Student: The target is a NUDIX domain-containing protein from Streptomycetaceae, and the binder is a 74-residue minibinder.

Target sequence: MTPHTPAGPVRAAGCVLWRRAPSGDGIELALVHRPKYGDWSWPKGKLNRAEREDARCGERRAARREVREETGMECELGAPLPTMRYLAQGRPKVVSYWAAEATDGEFAVNREVDRLLWLSPRDARRHLTYDHDRPLVDALLNTLHQVCD

Starting design: QPVYLFSGLSDEEHLEEIRESIERLAEESGEPEEMARLHADFMARHRAADPAGRIRLMLQIQEEIFALAEALAQ

A model of the two together, with the target as the first chain:
Amino acid sequence: MTPHTPAGPVRAAGCVLWRRAPSGDGIELALVHRPKYGDWSWPKGKLNRAEREDARCGERRAARREVREETGMECELGAPLPTMRYLAQGRPKVVSYWAAEATDGEFAVNREVDRLLWLSPRDARRHLTYDHDRPLVDALLNTLHQVCD
Amino acid sequence: QPVYLFSGLSDEEHLEEIRESIERLAEESGEPEEMARLHADFMARHRAADPAGRIRLMLQIQEEIFALAEALAQ
């Protein structure tokens, strides 16, 4: 905890970002690689102050912003997905997740993310580094009414 | 509420995350003796448990840490 950190768990937001596969068959999910940690995960980040102060839309705004910052993609937010709660860096952390359809944009290497992969749901599940990220694959598919791969 | 998920840390790293989180709760709550007892009880149970029991105990202590942190935020 720092003197400028609000009381309670750290709040973050992110997306399971998806697109129709270019092959025309099924969907693909976006995973990002962070070279600092050597991991593959969903695009996500902490809410900034304005977002924390926006009780109605703060998490959704943060999710859309983090997708843009980390993947270069604009997106349409869909259904909320389960929140993920875990300890990180000696603090409780809550991550709100959203289904998000990619609509436009292009990935470029940035300070936090050096690679983006678009993977089938099966390959995404295997490629994710952390167990806590894997259930969101099924959660996304449930919101899309079992879109075929 | 959604299930608390293990973040791929080793057992040692998880224990350190738990220790640090309880230390912060002690500071924030002003109840260092209660938090020290919480931590000591968890460590004793964790040490005595088999591998499956250790996973359950880690999930349980994380839920308690969240509940305490949320209560302090209200």

How does the binder sit?

Tutor: Its first helix lies against the target's strand and turn from Leu87 to Arg91. Its third helix covers target Pro9, Leu87 and Pro92, with binder Glu70 forming a salt bridge to target Arg85, which the binder's N-terminal loop also touches. All structures and outcomes here are computed, so experiments might show something different.

Student: Binder Glu17 rests on target Ala88 and Gln89 and hydrogen-bonds to the Gln89 and Gly90 backbone. Binder Arg24 also bonds to Gly90 and touches target Arg91. Is Glu17→Ile + Arg24→Leu favourable for binding?

Tutor: It is predicted to be strongly unfavourable. Ile17 meets target Leu87 and Leu24 stays against Arg91, but neither side chain can hydrogen-bond. Losing the bonds to the turn probably matters, though this variant cannot divide the blame.

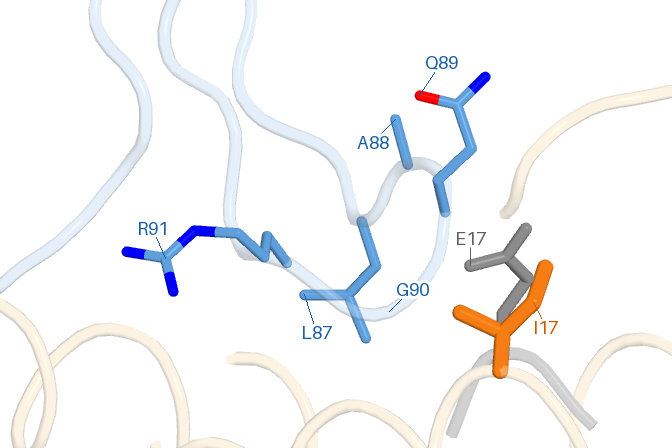
Glu17→Ile beside target Leu87 to Arg91, with the old side chain gray, the new one orange and target residues blue. These views use one predicted model apiece and draw its polar contacts as dashes; the text counts only contacts that most of the models share.

Student: Binder Gln1 leans on target Arg85. What does Gln1→Glu do to affinity?

Tutor: It has no discernible predicted effect, so the starting design remains the current lead. Glu1 touches target Thr83 and bonds to Arg85 through its own backbone, which may leave the side chain little to decide.

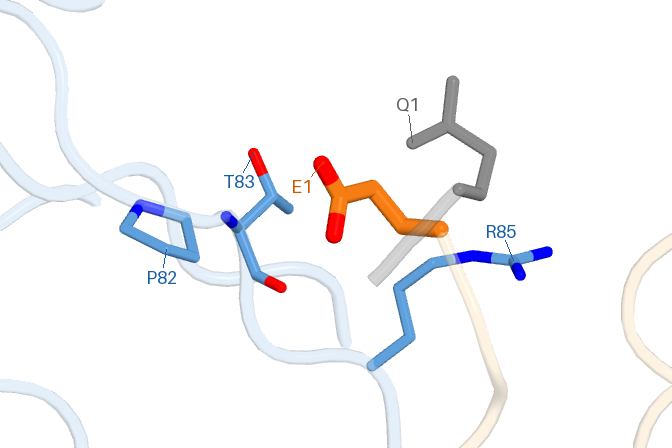
Gln1→Glu with target Pro82, Thr83 and Arg85.

Student: Binder Tyr4 grazes target Arg85, and binder Ala69 sits on target Pro9. How would Tyr4→Lys + Ala69→Leu compare with the current lead?

Tutor: Its computed affinity is lower. Lys4 touches target Met84 and pairs backbones with Arg85, while Leu69 meets target Gly8 and Pro92. Binder positions 69 and 70 both lose Pro9, so leucine's bulk may displace the helix, but either replacement could be responsible.

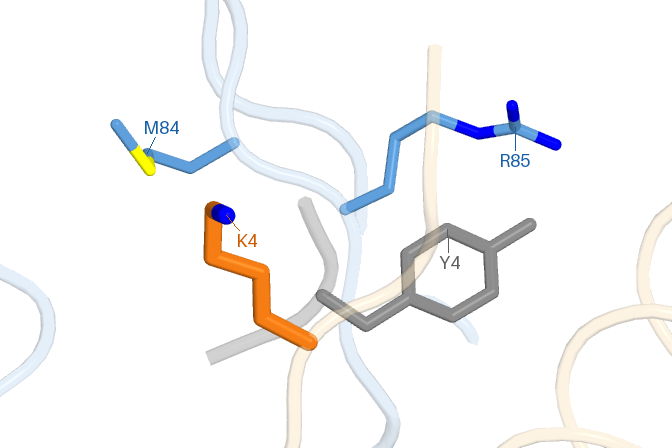
Tyr4→Lys with target Met84 and Arg85.

Student: Binder Glu20 hardly reaches target Gln89 and Gly90, and binder Gln62 lies against target Leu87. Would Glu20→Arg + Gln62→Thr tighten or loosen the grip?

Tutor: It is predicted to tighten it greatly, and this variant becomes the current lead. Arg20 lies along Gln89 and Gly90, while Thr62 keeps the Leu87 contact. Arginine's reach may suit the turn, and compact threonine may fit better beside leucine, but their contributions cannot be separated.

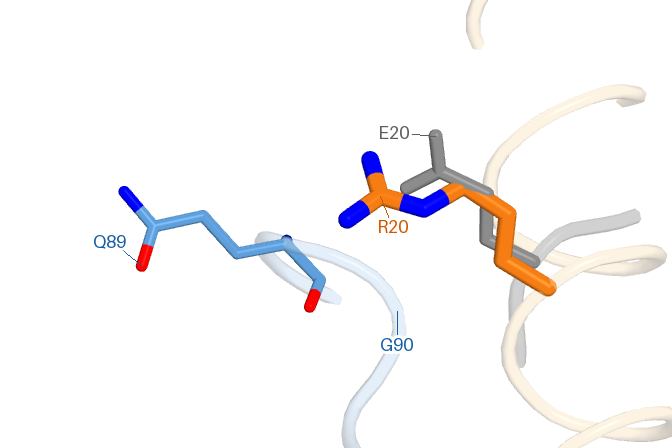
Glu20→Arg with target Gln89 and Gly90.

Student: Binder Phe66 nestles among target Pro9, Arg85, Tyr86, Pro92, Lys93 and Val94. Does Phe66→Ile help or hurt?

Tutor: It hurts predicted binding. Of those partners, Ile66 keeps only Arg85, Tyr86 and Pro92, and binder Glu63 loses a salt bridge to Arg85. A short, branched side chain apparently cannot cover the same surface as the ring.

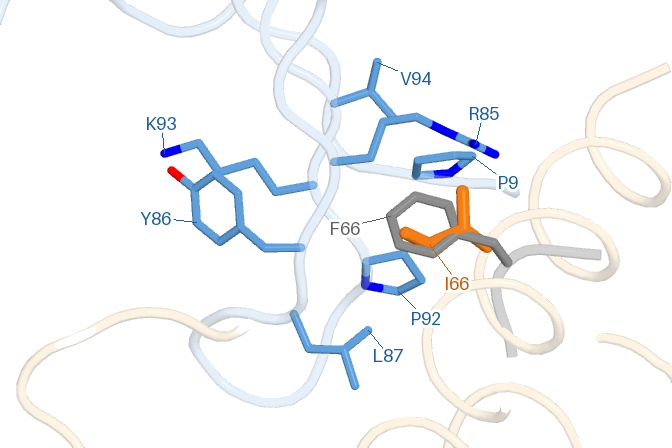
Phe66→Ile amid target Pro9, Arg85 to Leu87 and Pro92 to Val94.

Student: Binder Arg24 bonds to target Gly90 but lies against the like charge of target Arg91. Is Arg24→Gln favourable or unfavourable?

Tutor: Neither; the prediction looks neutral, and arginine stays. Gln24 only brushes those residues. Relief from charge repulsion may offset the lost contacts.

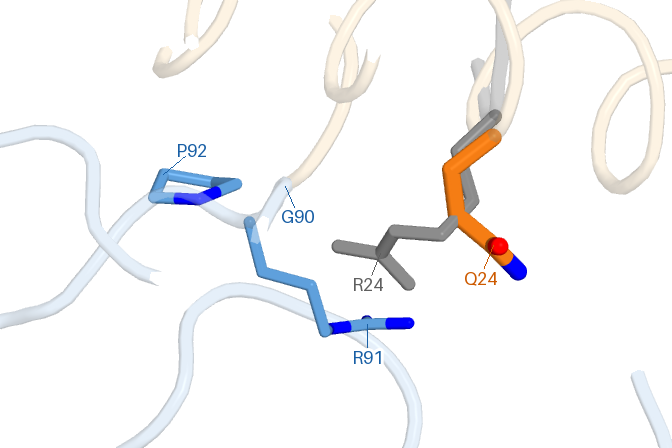
Arg24→Gln with target Gly90, Arg91 and Pro92.

Student: Binder Ala73 touches target Ala7. How does Ala73→Tyr affect affinity?

Tutor: Modelled affinity decreases. Tyr73 contacts target Gly8 instead of Ala7. Perhaps the large ring fits poorly where the helix end meets this target loop.

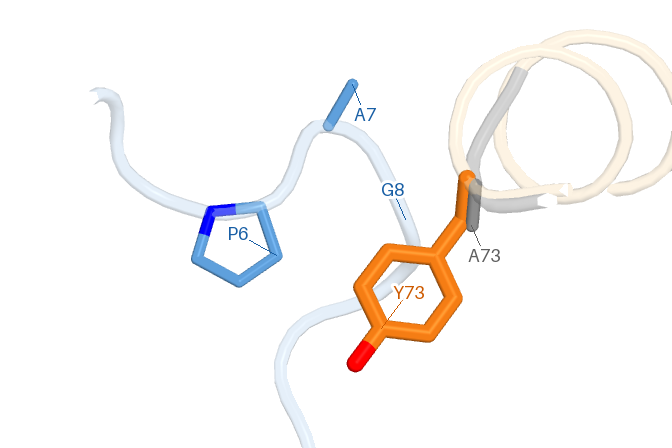
Ala73→Tyr with target Pro6, Ala7 and Gly8.

Student: The binder's own Gly8 skims target Tyr130. How would a variant differing only by Gly8→Leu compare?

Tutor: Its expected affinity is lower than the current lead's. Leu8 finds no lasting partner, and binder Gln1, Phe6 and Ser7 lose interactions with target Arg85, Tyr130 and Asp131, respectively. Glycine may allow a loop shape that leucine resists.

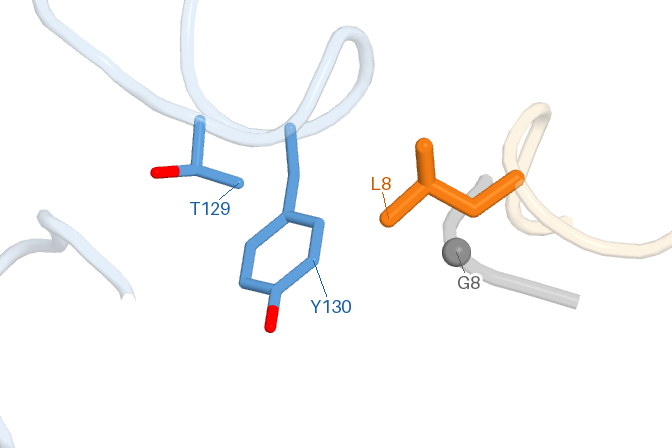
Gly8→Leu with target Thr129 and Tyr130.

Student: Binder Phe66 spans target Pro9 and the strands carrying Arg85 and Val94. Would Phe66→Met tighten or loosen the grip?

Tutor: Loosen it, according to the prediction. Met66 holds just target Arg85 and Pro92, and binder Ser21 and Arg24 lose their bonds to target Gly90. A flexible hydrophobic chain seems a poor substitute for a broad, flat ring.

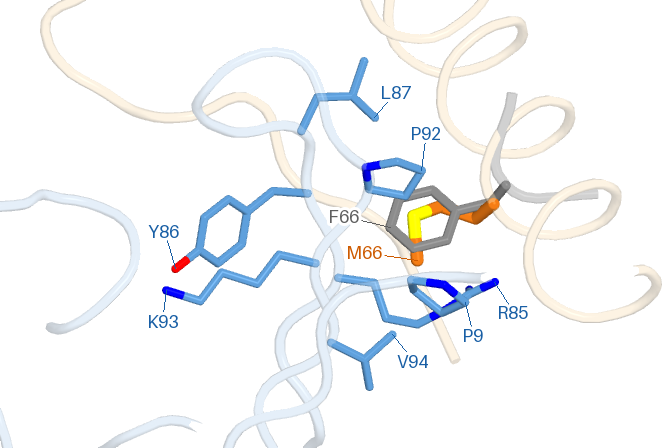
Phe66→Met amid target Pro9, Arg85 to Leu87 and Pro92 to Val94.

Student: Binder Ser21 hydrogen-bonds to the backbone of target Gly90. Does Ser21→Gly help or hurt?

Tutor: It hurts modelled binding. Gly21 scarcely reaches Gly90, and binder Arg20 also loses its packing there. Glycine removes the hydroxyl and tends to destabilize helices, and either could contribute.

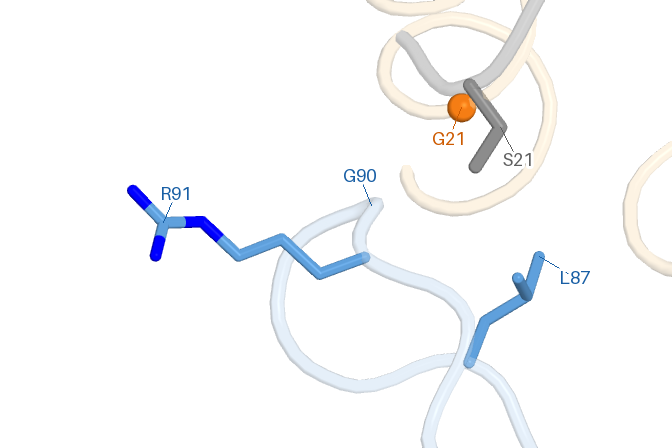
Ser21→Gly with target Leu87, Gly90 and Arg91.

Student: Binder Ser7 hydrogen-bonds to target His132 and the backbone of target Asp131. Is Ser7→Ile favourable or unfavourable?

Tutor: Unfavourable, as computed. Ile7 makes no stable contact, and binder Phe6 loses target Tyr130. The small hydroxyl probably pins the loop to this target helix in a way a bulky hydrocarbon cannot.

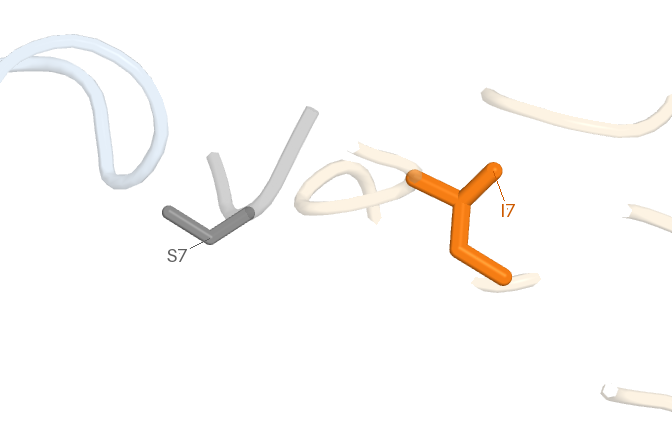
Ser7→Ile, with the old binder overlaid on the new pose.

Student: Binder Glu17 bonds to the target's Gln89 and Gly90 backbone, while binder Phe66 fills the patch around target Pro9 and Val94. What does Glu17→Lys + Phe66→Leu do to affinity?

Tutor: Predicted affinity falls. Lys17 only grazes the turn, and Leu66 retains just target Arg85 and Pro92. Lysine cannot accept hydrogen bonds as glutamate does, and leucine covers less than phenylalanine, so both are plausible causes.

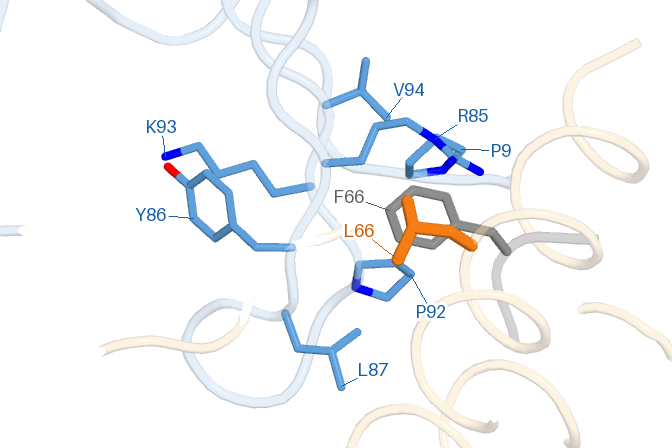
Phe66→Leu amid target Pro9, Arg85 to Leu87 and Pro92 to Val94.

Student: In the current lead, Gln1 touches target Thr83 and bonds through its backbone to target Arg85, and Phe66 occupies that same patch. How would Gln1→Thr + Phe66→Tyr compare?

Tutor: Its modelled affinity is much lower. Thr1 keeps the backbone bond, and Tyr66 keeps most of the patch but loses target Tyr86 and Lys93. Burying the added hydroxyl could be costly, though neither replacement is isolated and the contacts hardly explain so large a drop.

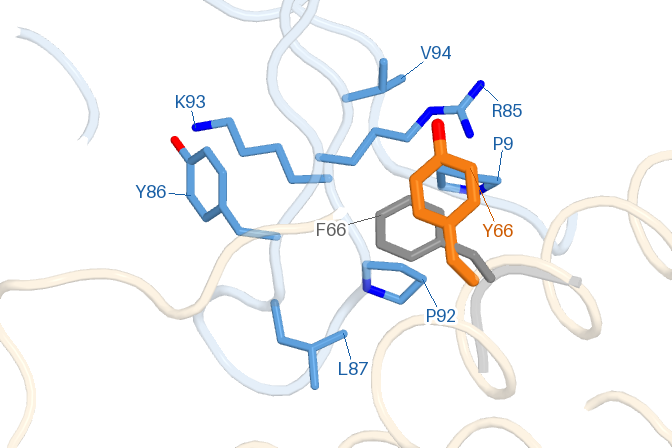
Phe66→Tyr amid target Pro9, Arg85 to Leu87 and Pro92 to Val94.

Student: Binder Tyr4 now rests on target Met84 and His132 and pairs backbones with target Arg85. Would Tyr4→Thr tighten or loosen the grip?

Tutor: It is expected to tighten it, so Thr4 joins Arg20 and Thr62 in the current lead. Thr4 keeps the backbone pairing and meets target Tyr86, while binder Ser7 gains contact with target Tyr130 and a bond to the His132 backbone. Threonine favours extended backbones, which may settle the loop along the target strand.

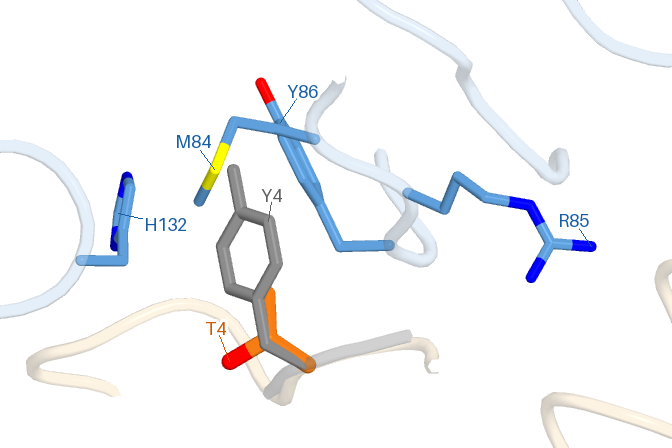
Tyr4→Thr with target Met84, Arg85, Tyr86 and His132.

Student: Binder Pro2 lightly brushes target Arg85, and binder Val3 presses against it. Does Pro2→Trp + Val3→Gln help or hurt?

Tutor: It hurts predicted binding badly. Trp2 reaches target Met84 and Pro135, but Gln3 makes little contact, binder Gln1 loses its bond to Arg85, and binder Phe6 leaves target Tyr86 and Tyr130. Proline's rigidity, valine's packing or both may keep the loop aligned.

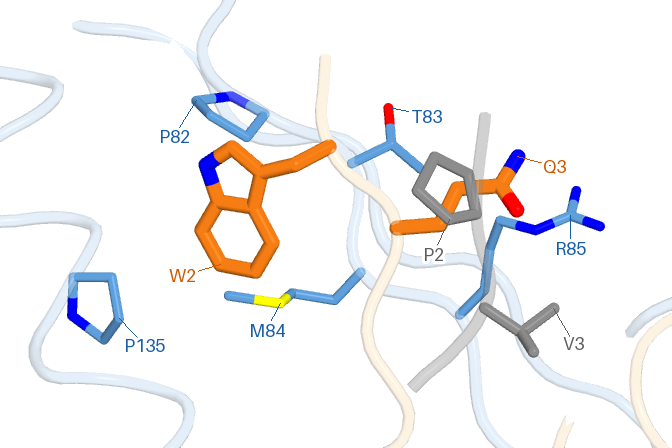
Pro2→Trp + Val3→Gln near target Pro82 to Arg85 and Pro135, with the old binder overlaid on the new pose.

Student: Binder Phe6 lies against target Tyr86, Tyr130 and His132, and binder Phe66 covers its patch around target Pro92. Is Phe6→Tyr + Phe66→Gln favourable or unfavourable?

Tutor: Strongly unfavourable in the prediction. The binder cannot be placed reliably, so its new contacts are unknown. Making both hydrophobic side chains more polar may undermine their packing, but the share of each is unclear.

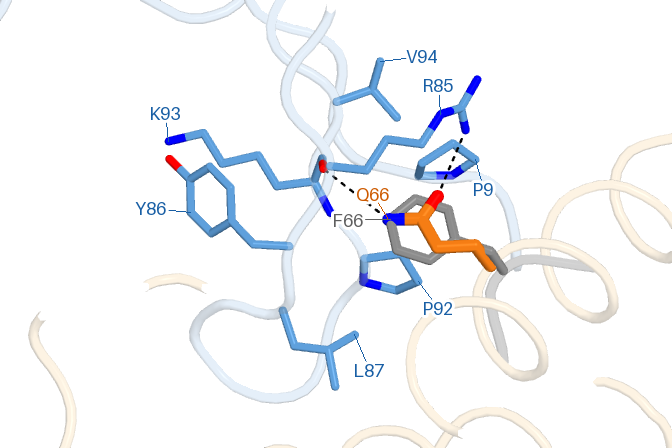
Phe66→Gln with target Pro9, Arg85 to Leu87 and Pro92 to Val94.

Student: Binder Arg24 still bonds to target Gly90 and lies against target Arg91. What is the effect of Arg24→Asn on affinity?

Tutor: No clear change is predicted, and the current lead stands. Asn24 keeps the Gly90 bond while shedding both the Arg91 packing and the like-charge pairing. As with glutamine, losses and gains may cancel.

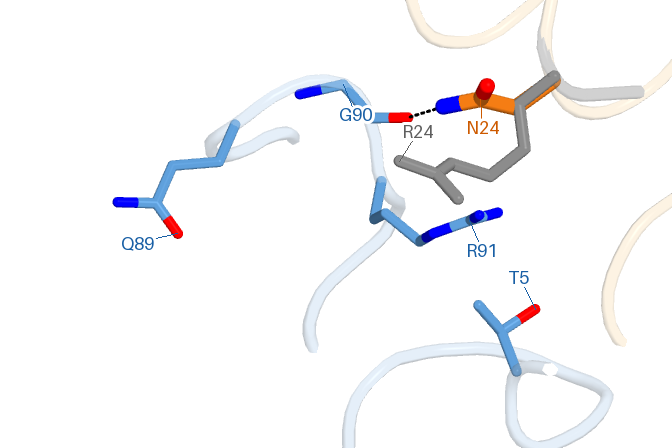
Arg24→Asn with target Thr5, Gln89, Gly90 and Arg91.

Student: Which design comes out best overall?

Tutor: The variant carrying Tyr4→Thr + Glu20→Arg + Gln62→Thr. It is predicted to bind far better than the start, and its interface is modelled with confidence.

Final design: QPVTLFSGLSDEEHLEEIRRSIERLAEESGEPEEMARLHADFMARHRAADPAGRIRLMLQITEEIFALAEALAQ

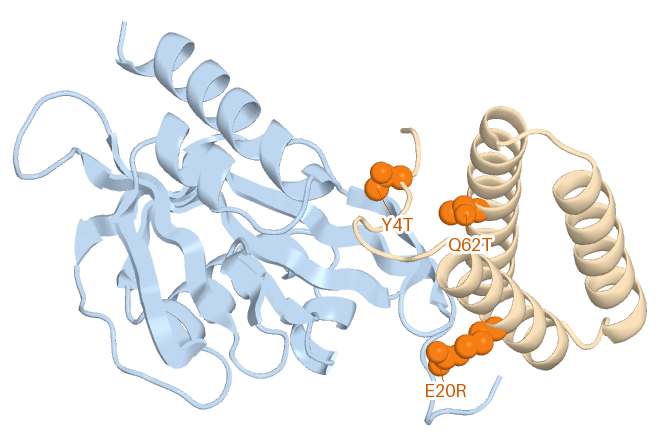
The whole final complex, with the target pale blue, the binder pale orange and side chains that differ from the start as orange spheres.

Student: So what does this target want from a binder?

Tutor: In the binder's third helix, the predictions favour phenylalanine at 66, spread across target Pro9 and both strands. Isoleucine and methionine fall short, as do the paired variants containing leucine, tyrosine or glutamine. Around it, binder Thr62 and Ile65 cover target Leu87, and binder Glu63 and Glu70 pair with target Arg85. Small alanine is preferred at 73 and possibly at 69.

In the first helix, they favour polar side chains that bond to the backbone of the target's Gln89 and Gly90 turn: Glu17, Ser21 and Arg20. The evidence for Glu17 comes only from paired replacements, and Arg20 shares its credit with Thr62. Position 24 is more tolerant, with arginine, glutamine and asparagine faring alike.

In the N-terminal loop, they favour threonine at 4, pairing backbones with target Arg85, serine at 7, bonding to target Asp131 and His132, and glycine at 8. The best design also keeps Pro2, Val3 and a Phe6 set among the target's aromatic rings. The predictions argue against adding bulk at 7, 8 or 73, removing hydrogen bonds to the target's backbone at 7 or 21, and gaining a new contact at the cost of the loop's existing ones.